# Reading the interface between a minibinder and an Acinetobacter DUF7716 protein

The target is a DUF7716 domain-containing protein from Acinetobacter. Its binding site spans helices, strands and loops, mixing many acidic side chains with several aromatic ones.

Target sequence: MIQIVTIRDLYETVIRAKENEWVYVNLIAWNKSPKESIFFIISEEEVDNLPDEKVYESDDGAFLPIELQELYLSPWMEIGTLKGVIENLKLISNNFNDETFIQGINYYREYDTFLDA

The starting minibinder, 86 residues long: MRVYYGQNLKYKYRLEVEDSISDEEAEKLLDDVFKKHDNVIRIIIIQEGNDYKIYYMDANGKLYVISVRVPYTREERRERRAAAQQ

Computed backbone of the complex, before any changes:
Amino acid sequence: MIQIVTIRDLYETVIRAKENEWVYVNLIAWNKSPKESIFFIISEEEVDNLPDEKVYESDDGAFLPIELQELYLSPWMEIGTLKGVIENLKLISNNFNDETFIQGINYYREYDTFLDA
Amino acid sequence: MRVYYGQNLKYKYRLEVEDSISDEEAEKLLDDVFKKHDNVIRIIIIQEGNDYKIYYMDANGKLYVISVRVPYTREERRERRAAAQQ
Repeated sequence: MIQIVTIRDLYETVIRAKENEWVYVNLIAWNKSPKESIFFIISEEEVDNLPDEKVYESDDGAFLPIELQELYLSPWMEIGTLKGVIENLKLISNNFNDETFIQGINYYREYDTFLDA
Repeated sequence: MRVYYGQNLKYKYRLEVEDSISDEEAEKLLDDVFKKHDNVIRIIIIQEGNDYKIYYMDANGKLYVISVRVPYTREERRERRAAAQQ
């Protein structure tokens, strides 16, 4: 499991991560203050190898390590999708930063497609 | 692949669904698409690993994609992982 505490570190981690893994966040925290969100990359294999008593089911139907239960994490973005958001933003803008990254993520989450220039 | 034809508001659509995906599950995924876009004319729902992939196109020809996690049990995911490693 990988814990990420800044948008910048999320960017750095996503470019190296496997495309088929998922990022988890507290969705309320993300919606209120993206820059203060905490991100978790948790592989399905990691969770599947845990004993059943070390796992809980979230309200979204995800199986997660029980020590994270009080964080109210939800599936947020697949890594492959985040890579696509980054690549698109670099093509349409000379000024990639944390704010444009957040904007591109939120556009994708709302519209299922990439932000246009 | 199973092929269905339907209509959402004034837009007729063609839906293709991979045979492994039930009609009930496909309907739930389709509802998610129509909540965001009411002018969709083509939808393809397939499964890649433990995720549904939904590719769809609106009346203007713009393409969209979403991934949704398949709601497998923990044991089902373990079984699928073991089978894929053979």

Every statement about binding here comes from a prediction, and the structures too are computed rather than measured. Each variant is compared with the parent sequence, meaning the best design so far. Edited positions always belong to the binder.

## Variant 1

The binder's second helix takes R to K at positions 74 and 81 and R to E at position 78. R74 hydrogen-bonds to the target's backbone, and the three arginines form salt bridges with target D48 or D52.

Predicted affinity falls sharply, and no reliable pose emerges. Reversing a charge beside an acidic patch is a plausible cause, though the edits are not separated.

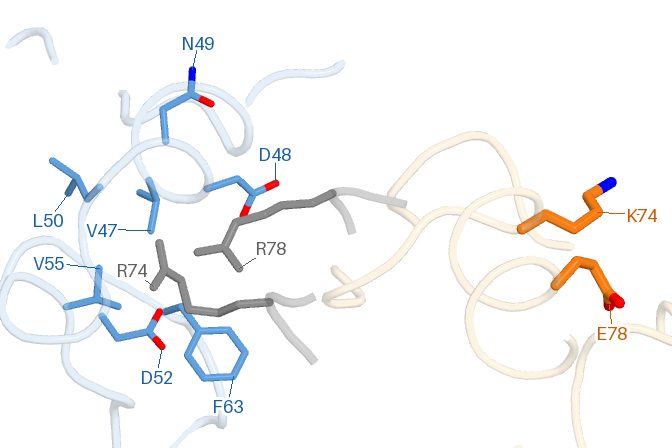
R to K at position 74 and R to E at position 78, overlaid on the parent's pose near target D48, D52 and F63, with old side chains gray, new ones orange and target residues blue. Dashes in these pictures mark polar contacts in a single prediction; a bond that most other predictions lack is treated as absent in the text.

## Variant 2

This variant combines H to F at position 37, R to Y at position 69 and T to Y at position 73. H37 bonds to the backbone of target Y111, R69 pairs with target E44 beside W22, and T73 grazes target F63.

The model makes binding less likely and cannot place the binder with confidence. Losing the positive charge facing target E44 may contribute.

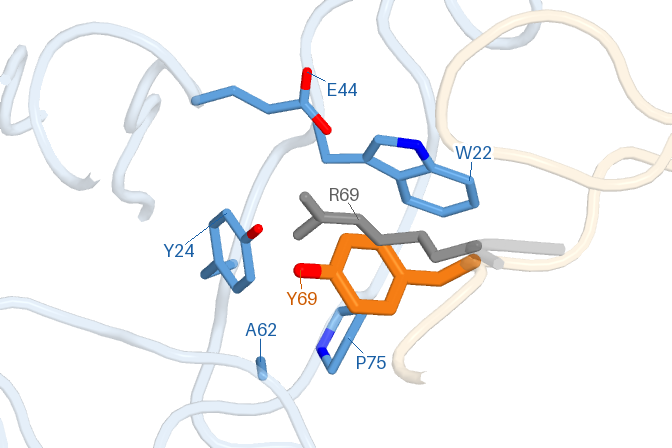
R to Y at position 69, near target W22, Y24 and E44.

## Variant 3

The edits are V to F at position 65 and R to K at position 81. V65 bonds through its backbone to target Y108 and D112, while R81 pairs with target D48.

This variant is predicted to bind more tightly and becomes the parent sequence. F65 keeps the backbone bonds, and K81 hydrogen-bonds to target N49. These contacts do not clearly explain the gain.

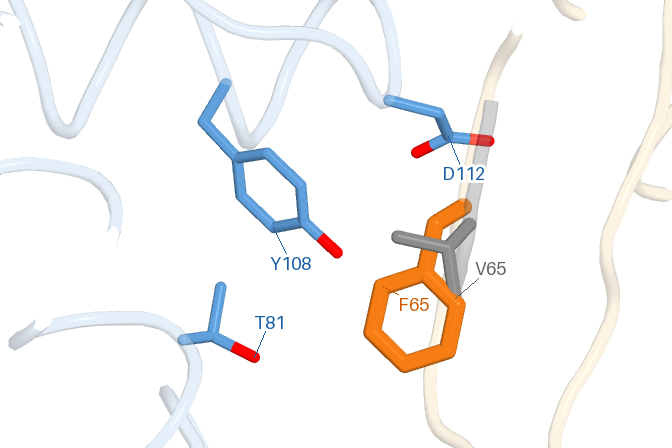
V to F at position 65, near target T81, Y108 and D112.

## Variant 4

Next come D to R at position 32, I to G at position 66 and R to K at position 69. D32 has no stable contact, I66 rests against target D112, and R69 bridges to target E44.

Predicted affinity rises, and all three edits carry forward. R32 forms a salt bridge with target D112, which G66 hardly reaches. K69 keeps its salt bridge and lies against target W22, Y24 and P75. Swapping an acid for a base near target D112 may be the useful part.

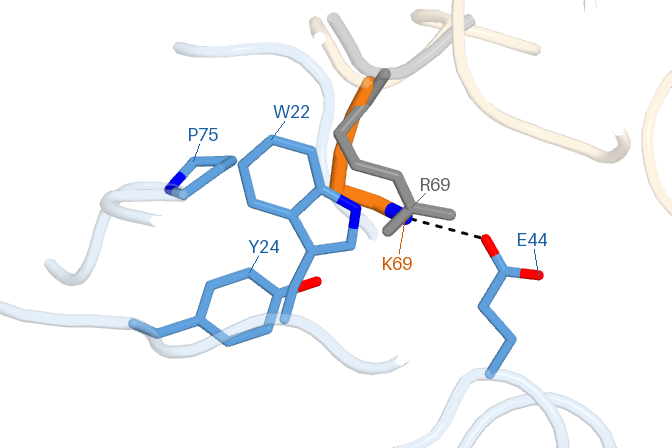
R to K at position 69, among target W22, Y24, E44 and P75.

## Variant 5

The only edit is P to L at position 71, a loop residue that skims target D60 and G61.

It is predicted to be helpful and joins the parent sequence. L71 settles against target G61 and A62, so its longer nonpolar side chain probably adds packing. Removing proline may also relax the loop.

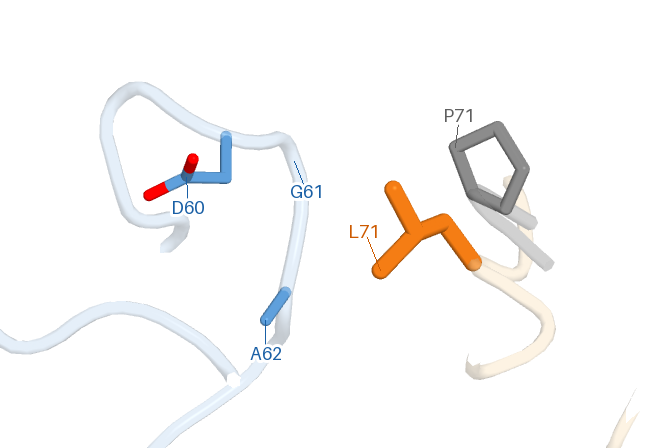
P to L at position 71, beside target D60, G61 and A62.

## Variant 6

Another loop receives H to F at position 37. The histidine leans on target Y111 and hydrogen-bonds to its backbone.

Predicted binding is about the same, so the parent sequence stays. F37 keeps the packing without the hydrogen bond, suggesting that the bond is dispensable here.

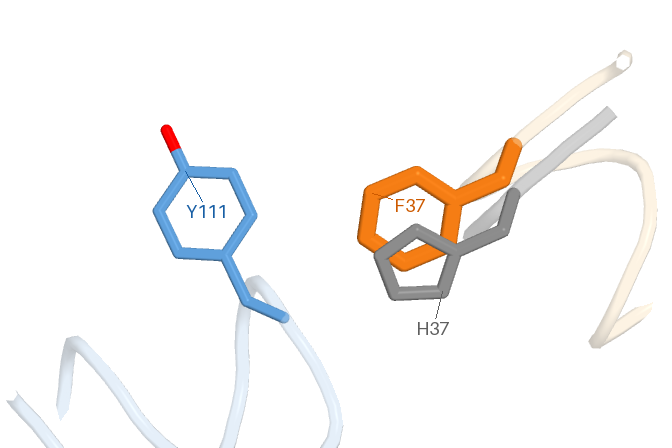
H to F at position 37, beside target Y111.

## Variant 7

H to Y at position 37 comes with Y to T at position 56. H37 contacts target Y111, while the strand residue Y56 both packs against and hydrogen-bonds to target D112.

The pair is predicted to be very harmful. Y37 still bonds to the target backbone, but T56 makes no lasting contact. Threonine is probably too short to reach, although Y37 could share the blame.

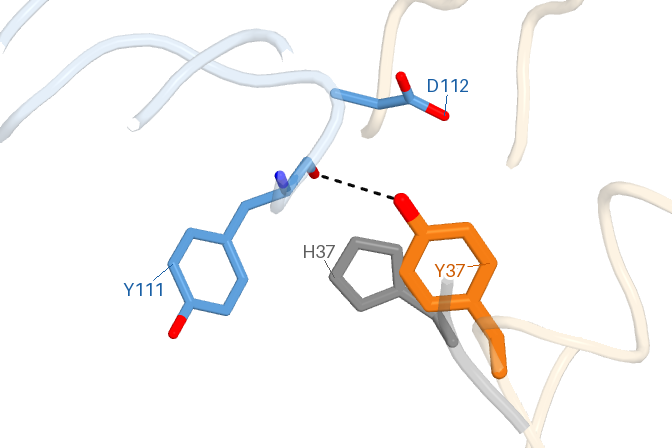
H to Y at position 37, near target Y111 and D112.

## Variant 8

Here the edits are Y to R at position 56, F to I at position 65 and R to K at position 74. Y56 and the F65 backbone bond to target D112, and R74 rests on target F63.

The variant is predicted to bind much more weakly. R56 bonds to the backbone of target Y111 instead, I65 loses its bond to target D112, and K74 keeps its packing. A disrupted network around that aspartate is a likely explanation.

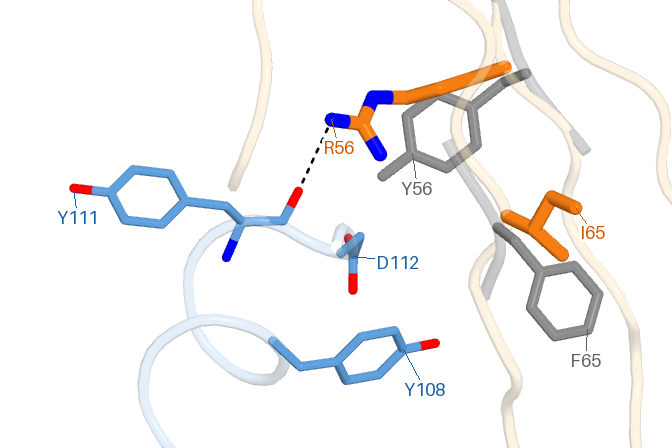
F to I at position 65 and Y to R at position 56, near target Y108, Y111 and D112.

## Variant 9

This one carries K to R at position 53, T to W at position 73 and R to L at position 77. K53 pairs with target E78, T73 brushes target F63, and R77 engages target D52 and nearby backbone.

Predicted affinity falls. R53 keeps the salt bridge and W73 lies on target E44 and D48, while L77 offers only packing. Covering acidic residues with hydrophobic groups may be the cost.

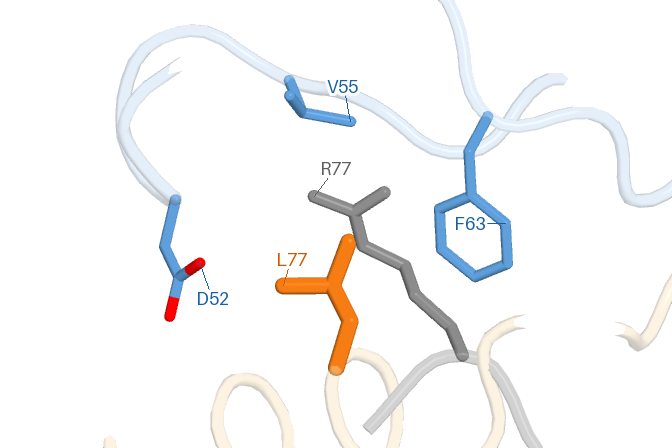
R to L at position 77 near target D52, V55 and F63, with the parent overlaid on the new pose.

## Variant 10

F to V at position 65 accompanies R to K at position 77. The F65 backbone bonds to target Y108 and D112, and R77 pairs with target D52.

Together they are predicted to be harmless, but neither is kept. V65 preserves the backbone bonds and K77 finds target E44 and D48, so this patch seems to offer a positive charge alternative partners.

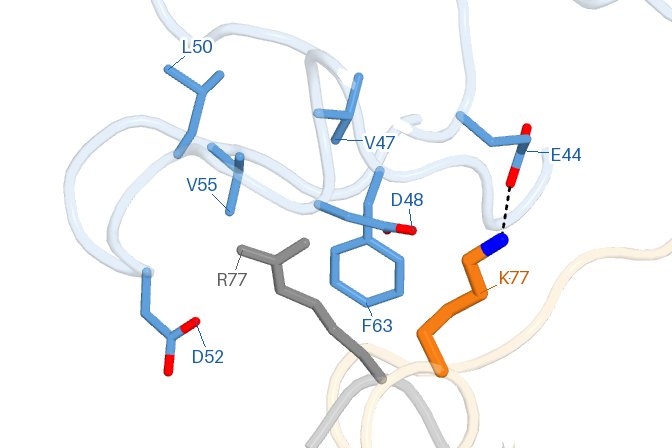
R to K at position 77, near target E44, D48 and D52.

## Variant 11

The strands take K to L at position 53, Y to Q at position 56 and F to N at position 65. K53 pairs with target E78, Y56 bonds to target D112, and the F65 backbone bonds to target Y108 and D112.

By the model, binding is far less likely. L53 loses contact, Q56 scarcely reaches the target, and N65 drops the bond to target Y108. These losses may add up.

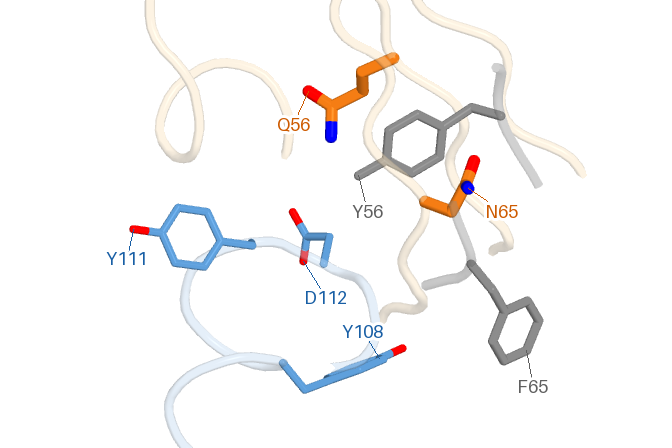
F to N at position 65 and Y to Q at position 56, near target Y108, Y111 and D112.

## Variant 12

The edits are S to K at position 67 and K to Y at position 81. S67 hydrogen-bonds to target E78, and K81 to the backbone of target D48 and L50.

Predicted affinity holds steady, leaving the parent sequence in place. K67 takes over the salt bridge to target E78 from binder K53 and touches target W22, while Y81 disengages. Gains and losses may cancel.

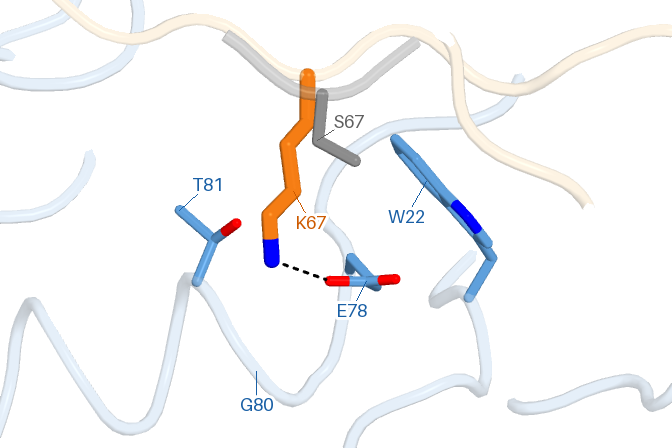
S to K at position 67, near target W22 and E78.

## Variant 13

D to N at position 51 is paired with S to M at position 67. D51 contacts target W22 but sits near the like-charged target E78, to which S67 hydrogen-bonds.

Tighter binding is predicted, making this the parent sequence. N51 hydrogen-bonds to target N20 and W22. M67 packs against target W22 and E78, and its backbone bonds to target Y108. Reduced repulsion and added packing could both contribute.

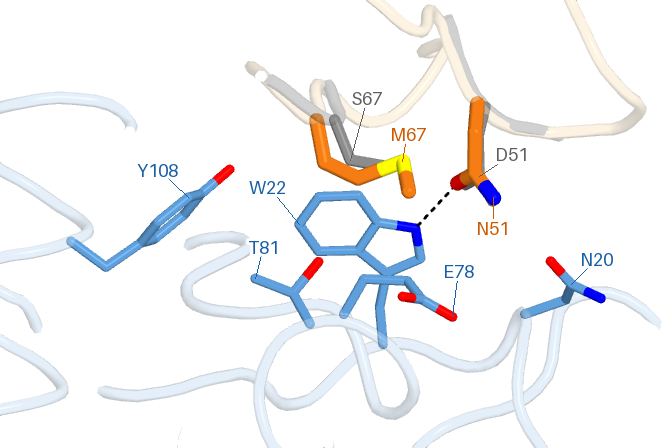
S to M at position 67 and D to N at position 51, near target N20, W22 and E78.

## Variant 14

Now come N to W at position 51 and R to V at position 74. N51 bonds to target N20 and W22, while R74 engages target D52 and the backbone of V47 and L50.

Predicted affinity drops steeply. W51 merely rests on target N20, and V74 on target F63. Lost polar bonds at both sites probably matter, even though binder R77 picks up target D52.

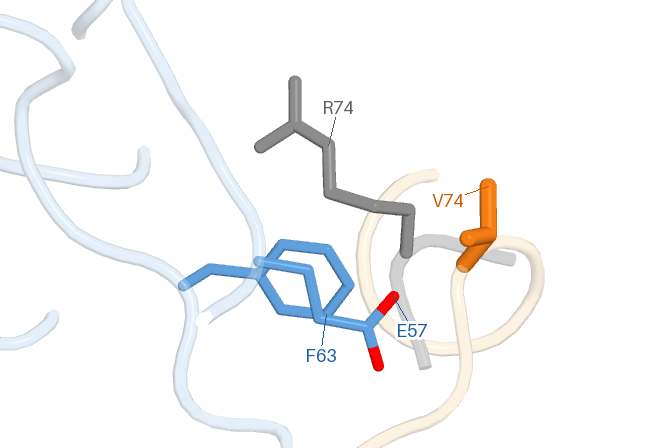
R to V at position 74 near target E57 and F63, with the parent overlaid on the new pose.

## Variant 15

One strand receives K to H at position 62 and Y to D at position 64. Both old residues lie against target T113, and Y64 also covers target D112.

Much weaker binding is predicted. H62 loses contact, D64 hydrogen-bonds to target T113, and neighboring binder F65 loses its backbone bonds. An acid close to target D112 plausibly pushes this strand out of place.

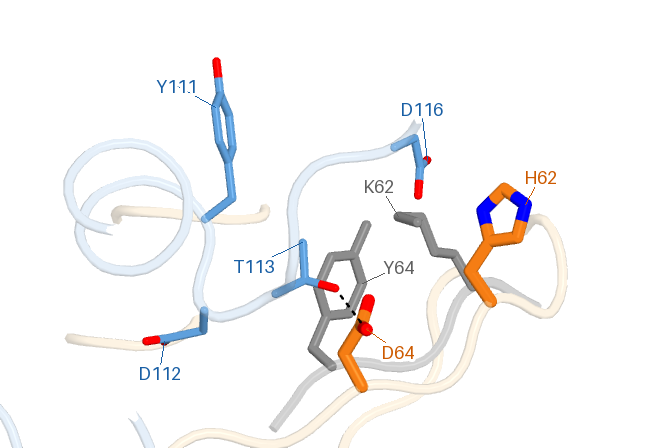
Y to D at position 64 and K to H at position 62, near target D112, T113 and D116.

## Variant 16

This variant has N to T at position 51, M to S at position 67 and R to K at position 74. N51 and M67 contact target W22, and R74 holds target D52 and nearby backbone.

It is about as likely to bind, by the model, and is not adopted. T51 and S67 both hydrogen-bond to target E78, while K74 retains only packing on target F63. A restored salt bridge between binder K53 and target E78 may help compensate.

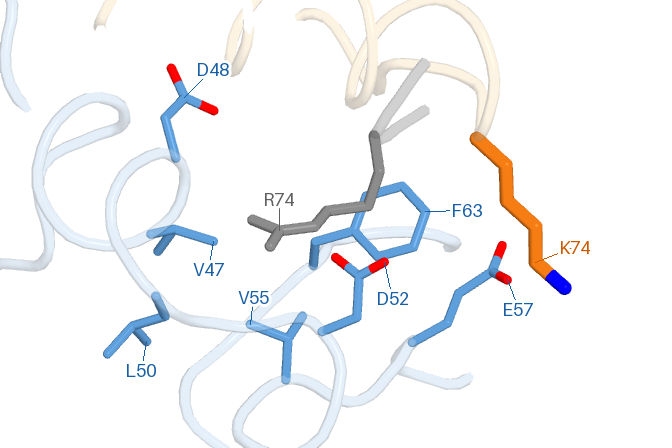
R to K at position 74, near target D52, V55 and F63.

## Variant 17

The edits are L to V at position 63 and F to I at position 65. L63 grazes target T113, and the F65 backbone bonds to target Y108 and D112.

Predicted affinity is essentially unchanged, and the parent sequence stays. Both new residues reproduce those contacts, consistent with position 65 working mainly through its backbone.

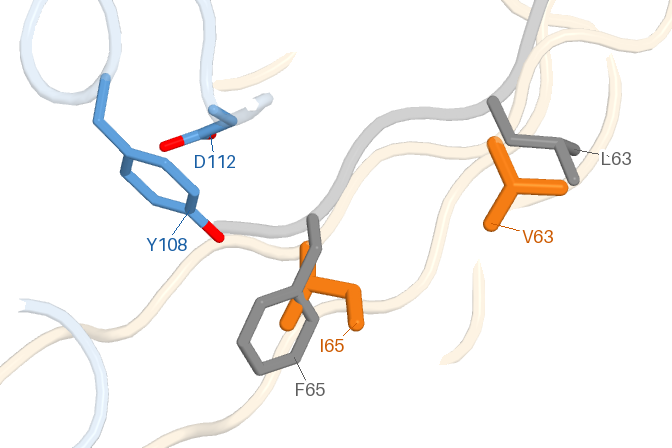
F to I at position 65 and L to V at position 63, with target Y108 and D112.

## Variant 18

H to F at position 37 is combined with R to H at position 77. H37 bonds to target Y111, and R77 now pairs with target E44 and D48.

The combination is predicted to be strongly harmful. F37 hardly meets target Y111, and H77 hydrogen-bonds to target E44 but forms no salt bridge. F37 alone is tolerated in variant 6, so the cause may be the lost charge or the loosening of both sites at once.

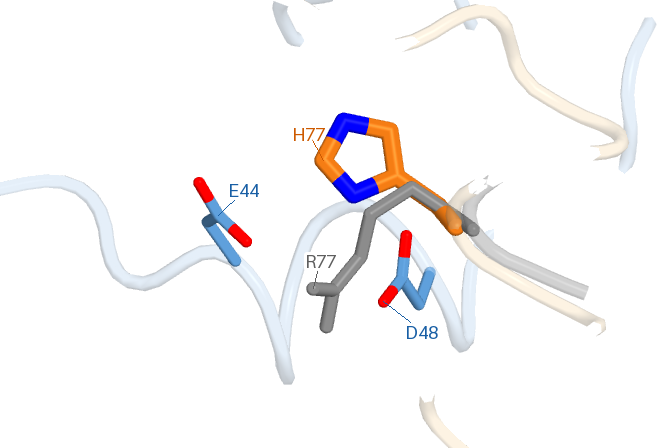
R to H at position 77, near target E44 and D48.

## Variant 19

K to N at position 62 comes with R to H at position 77. K62 rests on target T113, and R77 pairs with target E44 and D48.

Predicted binding barely moves, and neither edit is kept. N62 loses contact, H77 shifts to target F63, and binder R80 picks up target D48, perhaps compensating. H77 alone is therefore unlikely to explain variant 18.

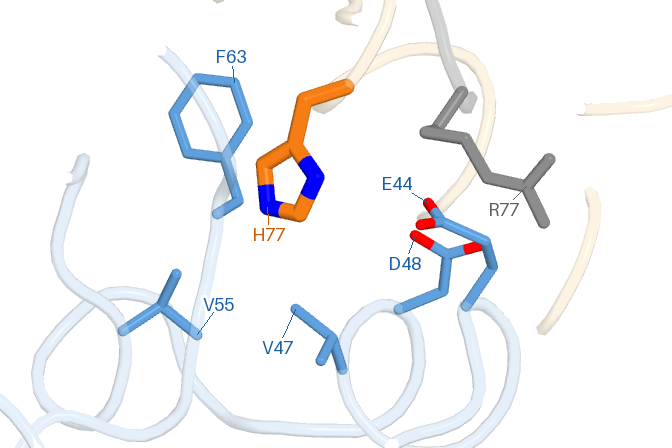
R to H at position 77, near target E44, D48 and F63.

## What the target wants from a binder

The best design overall is variant 13, which carries the edits of variants 3, 4 and 5. It has a confidently modelled interface and is predicted to bind far more tightly than the start.

Its sequence: MRVYYGQNLKYKYRLEVEDSISDEEAEKLLDRVFKKHDNVIRIIIIQEGNNYKIYYMDANGKLYFGMVKVLYTREERRERKAAAQQ

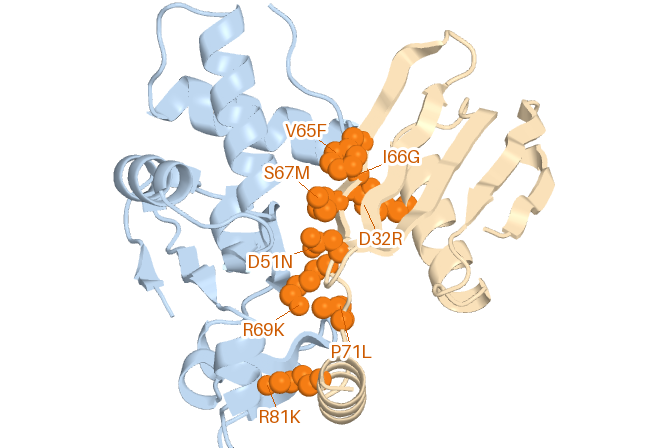
The final complex, with the target pale blue, the binder pale orange and side chains that differ from the start as orange spheres.

Around target D112, the predictions favor tyrosines at binder positions 56 and 64, a nearby base such as R32, and intact backbone bonds from position 65, where F, V or I can serve. Near target W22 and E78, they favor a neutral polar residue at binder position 51, with methionine or serine at 67. Binder K69 supplies a charge for target E44, and L71, the only gain isolated as a single edit, packs against target G61 and A62.

The acidic patch around target D48 and D52 is predicted to prefer a positively charged helix, with binder positions 74, 77, 78 and 81 sharing the work. The predictions argue against acids at binder positions 64 or 78, hydrophobic residues at 74 or 77, and replacing Y56, although each of these warnings rests on variants with several edits.